# Varying a nanobody against ArsR

The target is the bacterial regulatory protein ArsR.

Target sequence: MVQPDKAARVFKVLSVESRVRLIELLKQRSLCVNALARSLAITPAAVSQHLRVLRDAEVVIADKQGYHVHYRINPDTLAQWARIAGSVLQADGVRERVARSLAGTDG

Starting nanobody, numbered sequentially along the chain: QLQLVESGGGLVQAGGSMRLSCAASRNIKDYDMGWHRQAPGKQRELVAKIFFEVTVYADSVKGRFTISRDNTKNTVYLQMNSLKVEDTAVYYCAAFDFKEDKEYWGQGTQVTVSS

Computed backbone of the complex, before any changes:
Amino acid sequence: MVQPDKAARVFKVLSVESRVRLIELLKQRSLCVNALARSLAITPAAVSQHLRVLRDAEVVIADKQGYHVHYRINPDTLAQWARIAGSVLQADGVRERVARSLAGTDG
Amino acid sequence: QLQLVESGGGLVQAGGSMRLSCAASRNIKDYDMGWHRQAPGKQRELVAKIFFEVTVYADSVKGRFTISRDNTKNTVYLQMNSLKVEDTAVYYCAAFDFKEDKEYWGQGTQVTVSS
């Protein structure tokens, strides 16, 4: 069962190419802002803005280690979001309903 | 002490394809790898980067160039399709080690695209 407002927020967060790239890098290892900026060839300021959106959505977790902040993926959030996106995109029974409509009660 | 050796450059007609290779002297799994290029009279510019499975491309090459890596061969590739005269440049392989904050460069390979 899909909550439409929750699903819309999920896709809005994921609609930015740089945020998708950030998520994919952070799946591999915990990284700081400067490392992410270098790997994505964007500014540290742009990375920080994206990380704020991702942190507020609980997609990433900030870990302070000394005076450096490293970010890591929140796997529970990703699992939840996979279920939400999957529910929106599932088409079970759609093919059958279309076939019935085309064949019709008149056909 | 990472050494990078580019190969595969040469002369190609506009519209053609070419694949560049960058052989590394050791395992490159954890390196931020990239291709840069420098045309005569211009500054060196980023072409493409790859770190793990994440890729980034310069706008001028998106859709035409593909960066890839084979960690078992310690090699990074640049597949260049639909080549244009403006792609003419010396292409350099680069690697960055985040653990040591150290950058490595190859000596470059010439790519010349004729009309």

All structures and outcomes here are computed rather than measured, so experiments could tell a different story.

## 1. V54→G + F96→Y

The starting nanobody is the first reference. Its V54, in CDR2, rests against ArsR's R21, E24 and L25, while F96, in CDR3, touches ArsR's R38. Predicted binding is far weaker for this mutant, and no reliable bound structure emerges. Glycine probably leaves a gap against the target helix, though the tyrosine may share the blame.

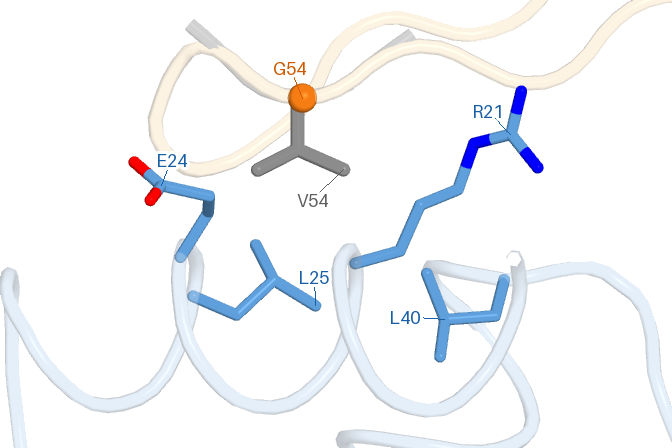
V54→G laid onto the reference pose, with the old side chain in gray, the new residue in orange and ArsR's R21, E24, L25 and L40 in blue. Each close-up shows one of several predicted models, with close polar atoms joined by dashes; some don't hold up in repeat predictions, and the text doesn't count them.

## 2. F52→M + V54→S + E103→D

Near V54, the binder's F52 lies against ArsR's Q28 and R29. Its E103 forms a salt bridge with ArsR's R38. Computed binding goes down sharply, leaving the pose uncertain. A lost ring, a polar group in a packed spot and a shorter acid could each contribute.

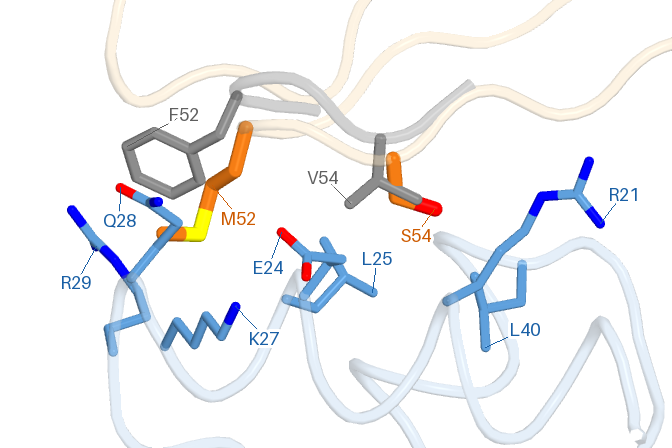
V54→S and F52→M on the reference pose, with ArsR's R21, E24, L25, Q28 and R29.

## 3. V54→S + F96→Y

Serine replaces the valine touching ArsR's R21, E24 and L25, and the ring beside ArsR's R38 gains a hydroxyl. The predicted effect is strongly negative. The mutant cannot be placed with confidence. Serine does not rescue the pairing in mutant 1, but both carry F96→Y, so the two positions cannot be separated.

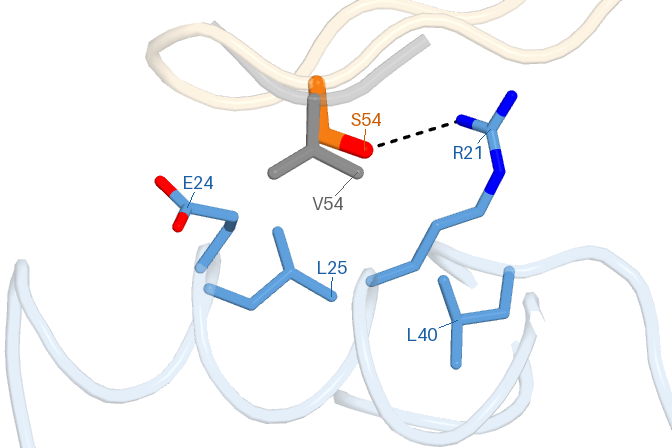
V54→S beside ArsR's R21, E24, L25 and L40.

## 4. F51→L + F96→H

The binder's F51 spans ArsR's L25, L31 and S39, and F96 leans on ArsR's R38. This mutant is predicted to bind worse.

L51 keeps the target's L25 and S39 but loses L31, and H96 still meets R38. The binder's F52 picks up ArsR's L25, while its F98 moves from ArsR's R38 to R29 and L31. Histidine may cover the arginine less well than phenylalanine, although neither mutation is tested alone.

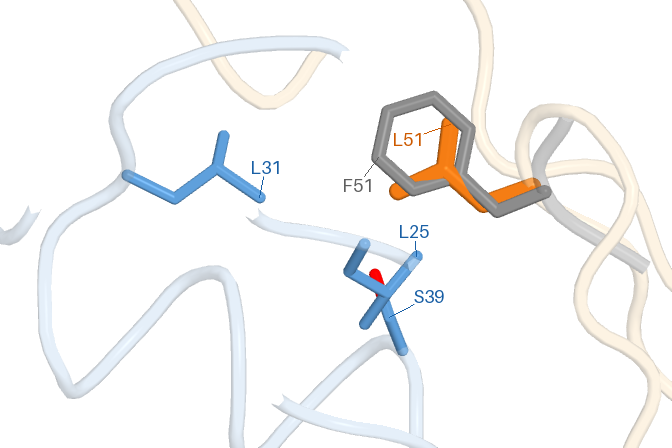
F51→L with ArsR's L25, L31 and S39.

## 5. D32→L + E53→Y

D32, in CDR1, hydrogen-bonds to ArsR's S39, while E53 has no lasting contact with the target. Predicted affinity is higher, and both mutations enter the reference.

L32 nestles against ArsR's R38 and S39, and Y53 finds no steady partner. The binder's K49 trades its contact with S39 and an unfavorable approach to R38's positive charge for a hydrogen bond to that arginine's backbone. Better packing and a better-placed lysine plausibly explain the gain.

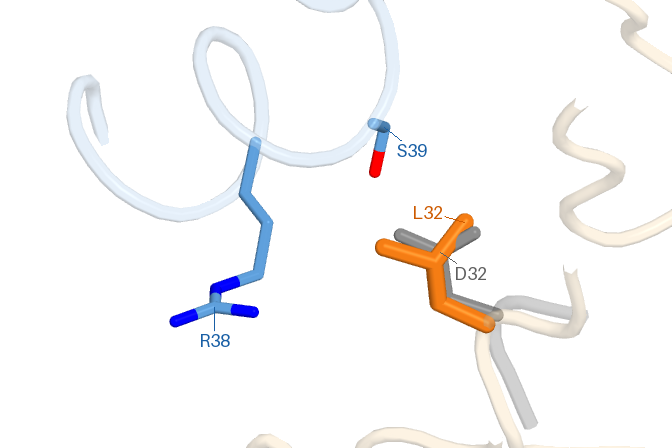
D32→L next to ArsR's R38 and S39.

## 6. D30→I + F51→I + E103→A

The binder's D30 and E103 form salt bridges with ArsR's R29 and R38, respectively, and F51 covers the patch around ArsR's L25. Computed binding drops a long way, with no dependable pose. Removing the charged partners of two arginines is probably costly, and isoleucine may fit poorly where the ring sits.

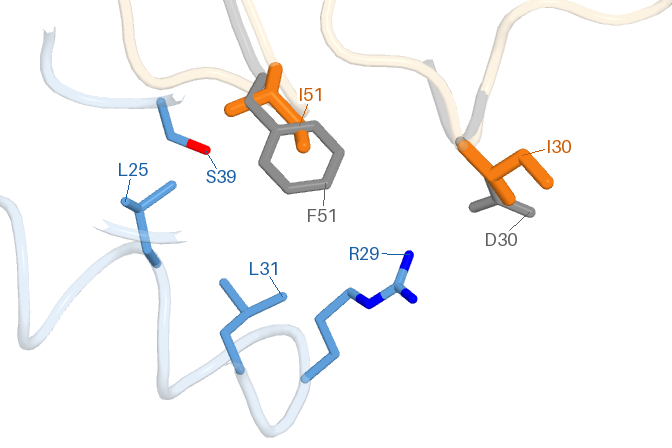
F51→I and D30→I with ArsR's L25, R29, L31 and S39.

## 7. F52→H + V54→F

In CDR2, F52 touches ArsR's Q28 and R29, and V54 touches ArsR's R21, E24 and L25. The predicted effect is negative.

H52 keeps only Q28, while F54 leaves E24 and reaches the target's S39 and L40. The binder's F51 gains ArsR's Q28 and R29, but its D30 loses the salt bridge and its F98 lets go of ArsR's R38. Binder K62 also nears the like charge of target R21. The changed side chains seem to unsettle the wider interface.

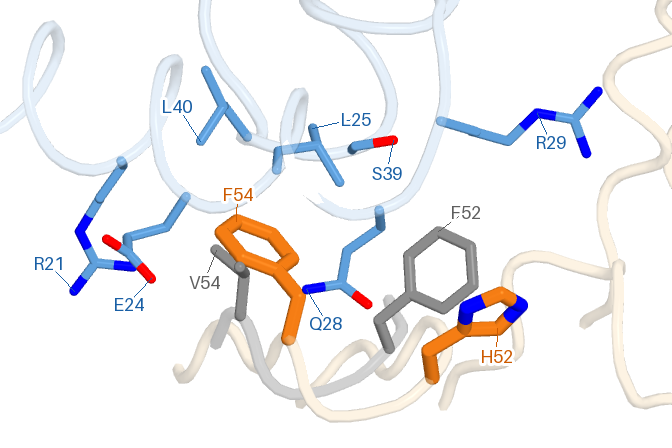
V54→F and F52→H among ArsR's R21, E24, L25, Q28, R29, S39 and L40.

## 8. F51→L + Y53→T + V56→I

F51 contacts ArsR's L25, L31 and S39, the binder's Y53 has no steady partner, and V56 touches ArsR's L40. Predicted binding is stronger, making this mutant the reference.

I56 now reaches the target's R21 as well as L40. L51 holds only L25, which the binder's F52 also picks up. Isoleucine's extra carbon may fill spare room. F51→L also appears in mutant 4, so its companions probably decide the outcome.

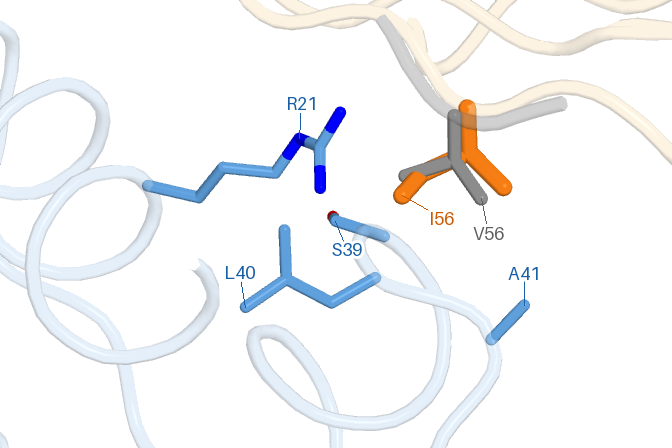
V56→I with ArsR's R21, S39, L40 and A41.

## 9. L32→N + V54→E + F96→W

The binder's L32 and F96 both meet ArsR's R38, with L32 also on S39, and V54 sits against ArsR's R21, E24 and L25. Predicted affinity is much lower. No trustworthy pose results, but glutamate could be repelled by the target's E24. Asparagine also gives up nonpolar surface, and tryptophan may be too bulky.

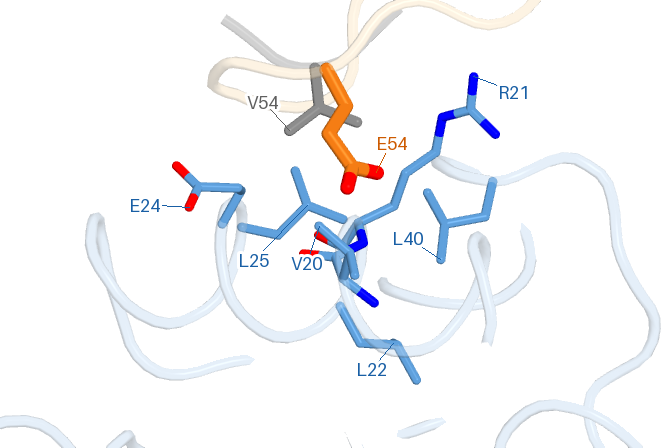
V54→E on the reference pose, near ArsR's R21, E24, L25 and L40.

## 10. K49→S + F52→L + I56→W

K49 bonds to the backbone of ArsR's R38 and touches S39. F52 covers ArsR's L25, Q28 and R29, and I56 meets ArsR's R21 and L40. The mutant is predicted to bind far worse.

S49 only grazes S39, L52 loses L25, and W56 lies on the target's A41 instead. A new hydrogen bond from binder T53 to target Q28 apparently cannot offset these losses.

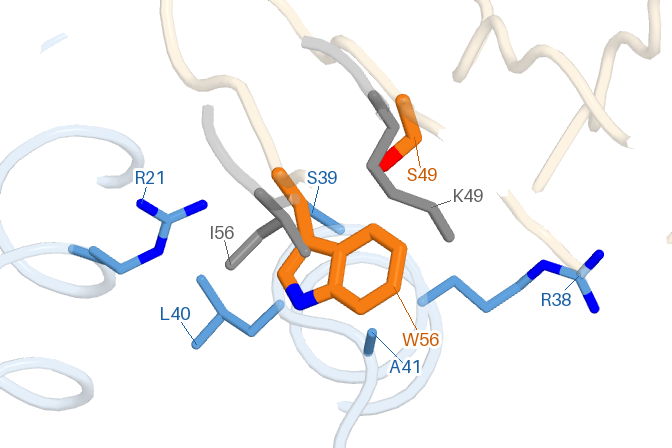
I56→W and K49→S with ArsR's R21, R38, S39, L40 and A41.

## 11. F52→I + I56→F

This swap removes the ring over ArsR's L25, Q28 and R29 and puts one where I56 meets ArsR's R21 and L40. Computed binding goes down steeply, and the new contacts are uncertain. The amino acid composition is unchanged, which suggests that shape at each site matters more than overall hydrophobicity.

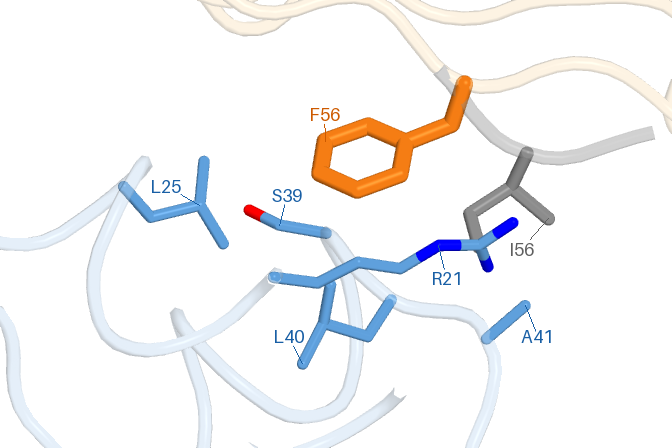
I56→F beside ArsR's R21, L25, S39, L40 and A41.

## 12. F52→T + I56→M + E103→Y

The same two CDR2 residues, centered on ArsR's Q28 and L40, change along with E103, the salt-bridge partner of ArsR's R38. The predicted effect is large and negative. Without a credible pose the cause is unclear, but threonine seems too small to cover what phenylalanine does.

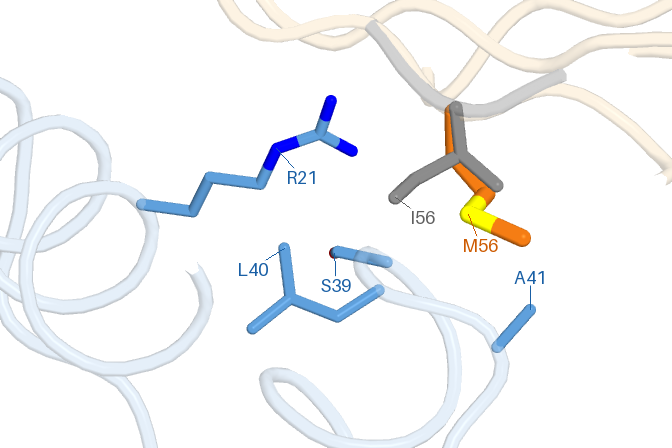
I56→M with ArsR's R21, S39, L40 and A41.

## 13. L51→I + F52→H + I56→Y

The binder's L51 and F52 share ArsR's L25, while I56 spans ArsR's R21 and L40. Predicted binding is much weaker, and the complex is poorly defined. Altered branching, a more polar ring and added bulk may together spoil the fit of CDR2.

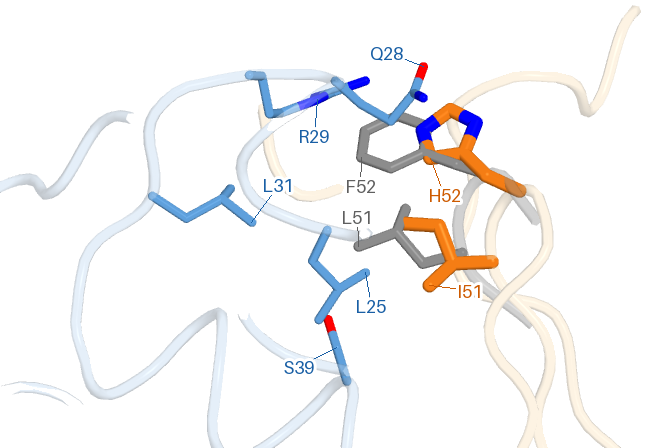
F52→H and L51→I with ArsR's L25, Q28, R29, L31 and S39.

## 14. F52→Y + I56→D + F96→P

F52 lies over ArsR's L25, Q28 and R29, I56 against ArsR's R21 and L40, and F96 on ArsR's R38. This combination has far lower predicted affinity and no reliable pose. A charge beside the target's L40 or a proline in CDR3 could be enough to explain that, so it says little about the milder F52→Y.

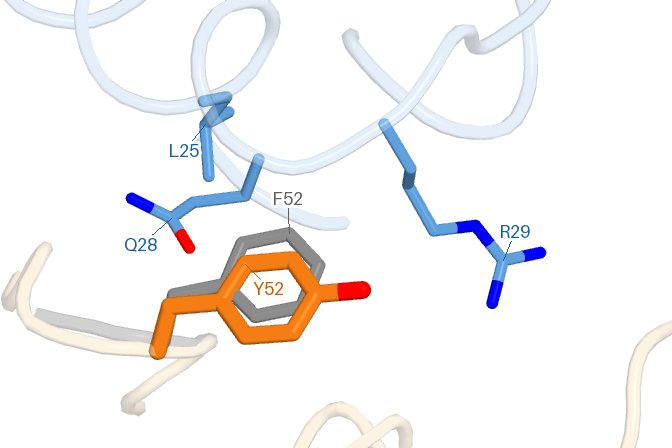
F52→Y on the reference pose, with ArsR's L25, Q28 and R29.

## 15. Y31→D + T53→Y + T55→A

Neither Y31 in CDR1 nor T53 in CDR2 steadily touches the target, and T55 makes a backbone hydrogen bond to ArsR's R21. Computed binding goes up, and all three mutations are carried forward.

Y53 lies against ArsR's E24 and Q28, hydrogen-bonding to both and to E24's backbone. A55 keeps the backbone bond, D31 has no steady contact, and the binder's E103 loses its salt bridge. Tyrosine looks like the main contributor. Yet it makes no such contacts in mutant 5, so the surrounding mutations may help position it.

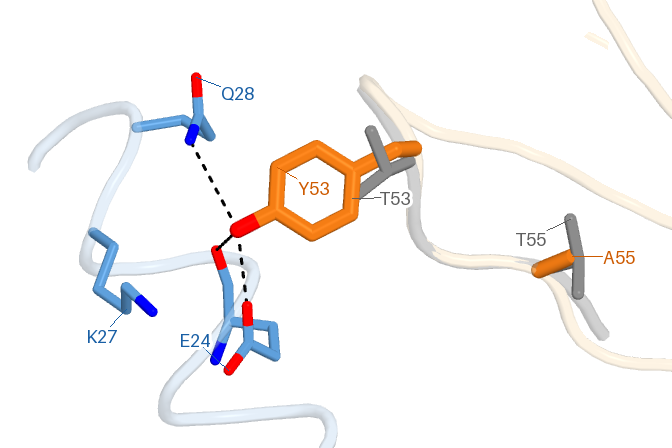
T53→Y and T55→A with ArsR's E24, K27 and Q28.

## 16. D30→L + L51→V + F98→L

In the new reference, D30 pairs with ArsR's R29, L51 touches ArsR's L25 and S39, and F98 rests on ArsR's A35. The mutant is predicted to bind much worse, with no settled placement. Leucine cannot form the salt bridge, and the two smaller side chains may fall short of their partners.

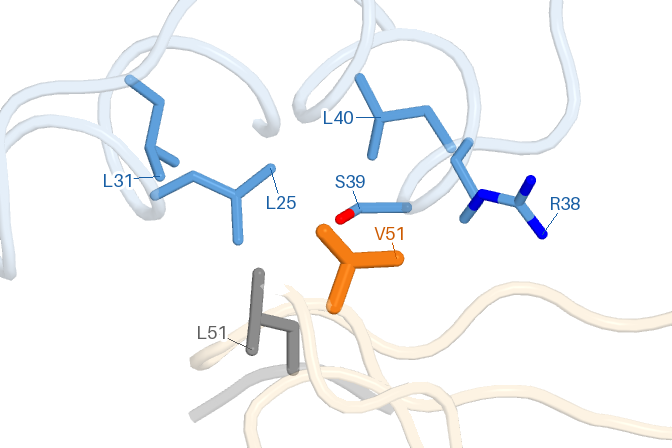
L51→V on the reference pose, with ArsR's L25, L31, R38, S39 and L40.

## 17. L51→I + V54→W + A55→Q

The binder's L51 and V54 both contact ArsR's L25, and A55 makes the backbone bond to ArsR's R21. Predicted affinity ends up far lower. The pose is unreliable, but crowding by tryptophan is plausible, consistent with the shifted contacts around the binder's F54 in mutant 7.

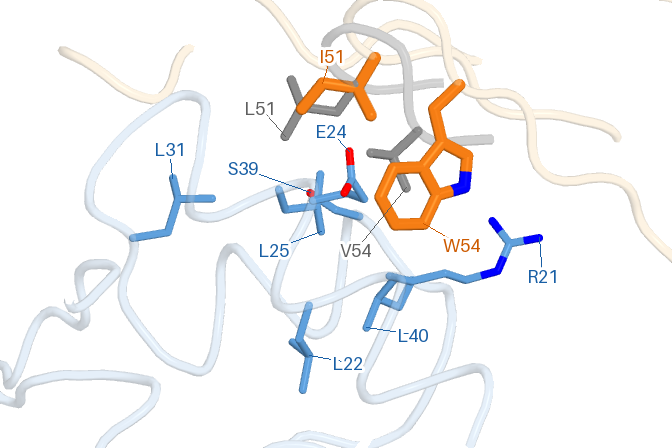
V54→W and L51→I near ArsR's R21, E24, L25, L31, S39 and L40.

## 18. L32→Y + F96→L + F98→Y

The binder's L32 and F96 sit against ArsR's R38, and F98 against ArsR's A35. Here the predicted effect is strongly negative, and no convincing complex forms. Adding bulk in CDR1 while reshaping CDR3 may disrupt the fit around this target helix.

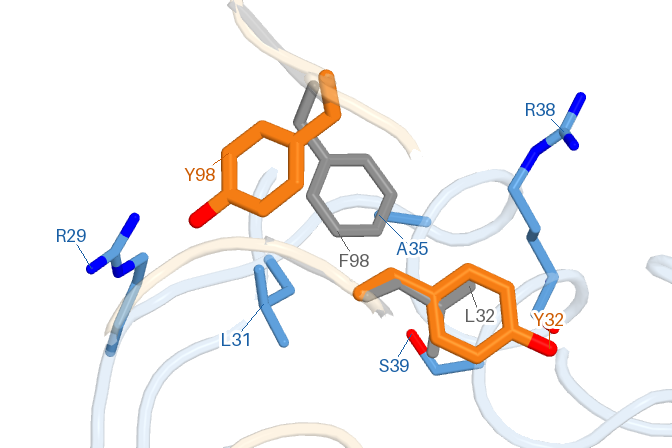
F98→Y and L32→Y on the reference pose, with ArsR's R29, L31, A35, R38 and S39.

## 19. L32→V + V54→L + F98→I

L32 touches ArsR's R38 and S39, V54 meets ArsR's R21, E24 and L25, and F98 covers ArsR's A35. Predicted binding is far weaker, with no clear pose to inspect. All three replacements are nonpolar, so size and branching are the likely problem.

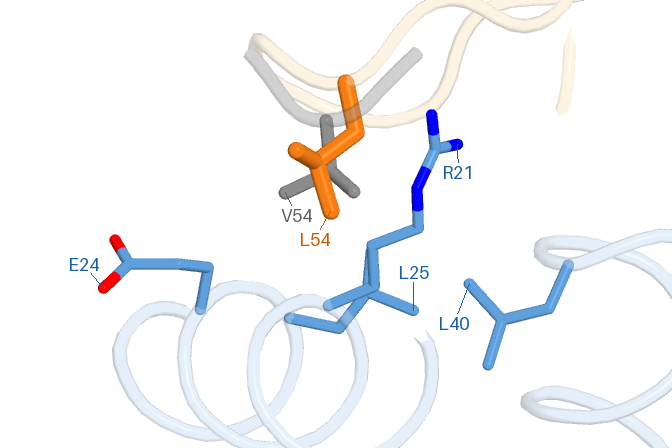
V54→L beside ArsR's R21, E24, L25 and L40.

## What ArsR wants from a binder

Mutant 15 ranks best and is predicted to bind far better than the start, although its modelled interface is only moderately certain. It carries Y31→D + D32→L + F51→L + E53→Y + T55→A + V56→I.

Final sequence: QLQLVESGGGLVQAGGSMRLSCAASRNIKDDLMGWHRQAPGKQRELVAKILFYVAIYADSVKGRFTISRDNTKNTVYLQMNSLKVEDTAVYYCAAFDFKEDKEYWGQGTQVTVSS

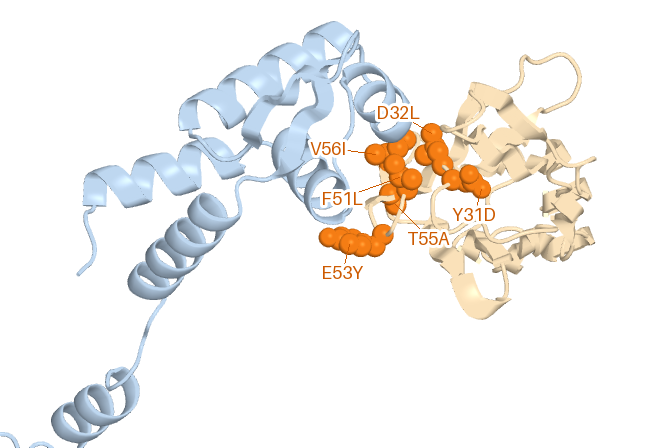
The final complex, with ArsR in pale blue, the nanobody in pale orange and side chains that differ from the start as orange spheres.

The predictions favor a closely fitted, mostly nonpolar CDR2. The binder's L51, F52 and compact V54 gather around ArsR's L25, and its I56 spans ArsR's R21 and L40. Nearby, the binder's L32, F96 and F98 cover the target helix bearing A35, R38 and S39. Arginine offers a carbon stem and a flat face as well as a charge, which may be why nonpolar partners suit this surface.

The favored polar contacts are a binder acid at 30 for ArsR's R29, a lysine at 49 for the backbone of ArsR's R38, and a tyrosine at 53 for ArsR's E24 and Q28. Alanine suffices for the backbone bond at 55, and the best design manages without E103's salt bridge.

Because the mutations come in groups, the warnings are inferences. Every mutant that replaces the binder's D30, K49, F52, V54, F96, F98 or E103 is predicted to bind worse. The predictions also disfavor isoleucine or valine at 51, aromatics, methionine or aspartate at 56, and asparagine, tyrosine or valine at 32. At these packing sites, they favor matching a side chain's shape as well as its nonpolar character.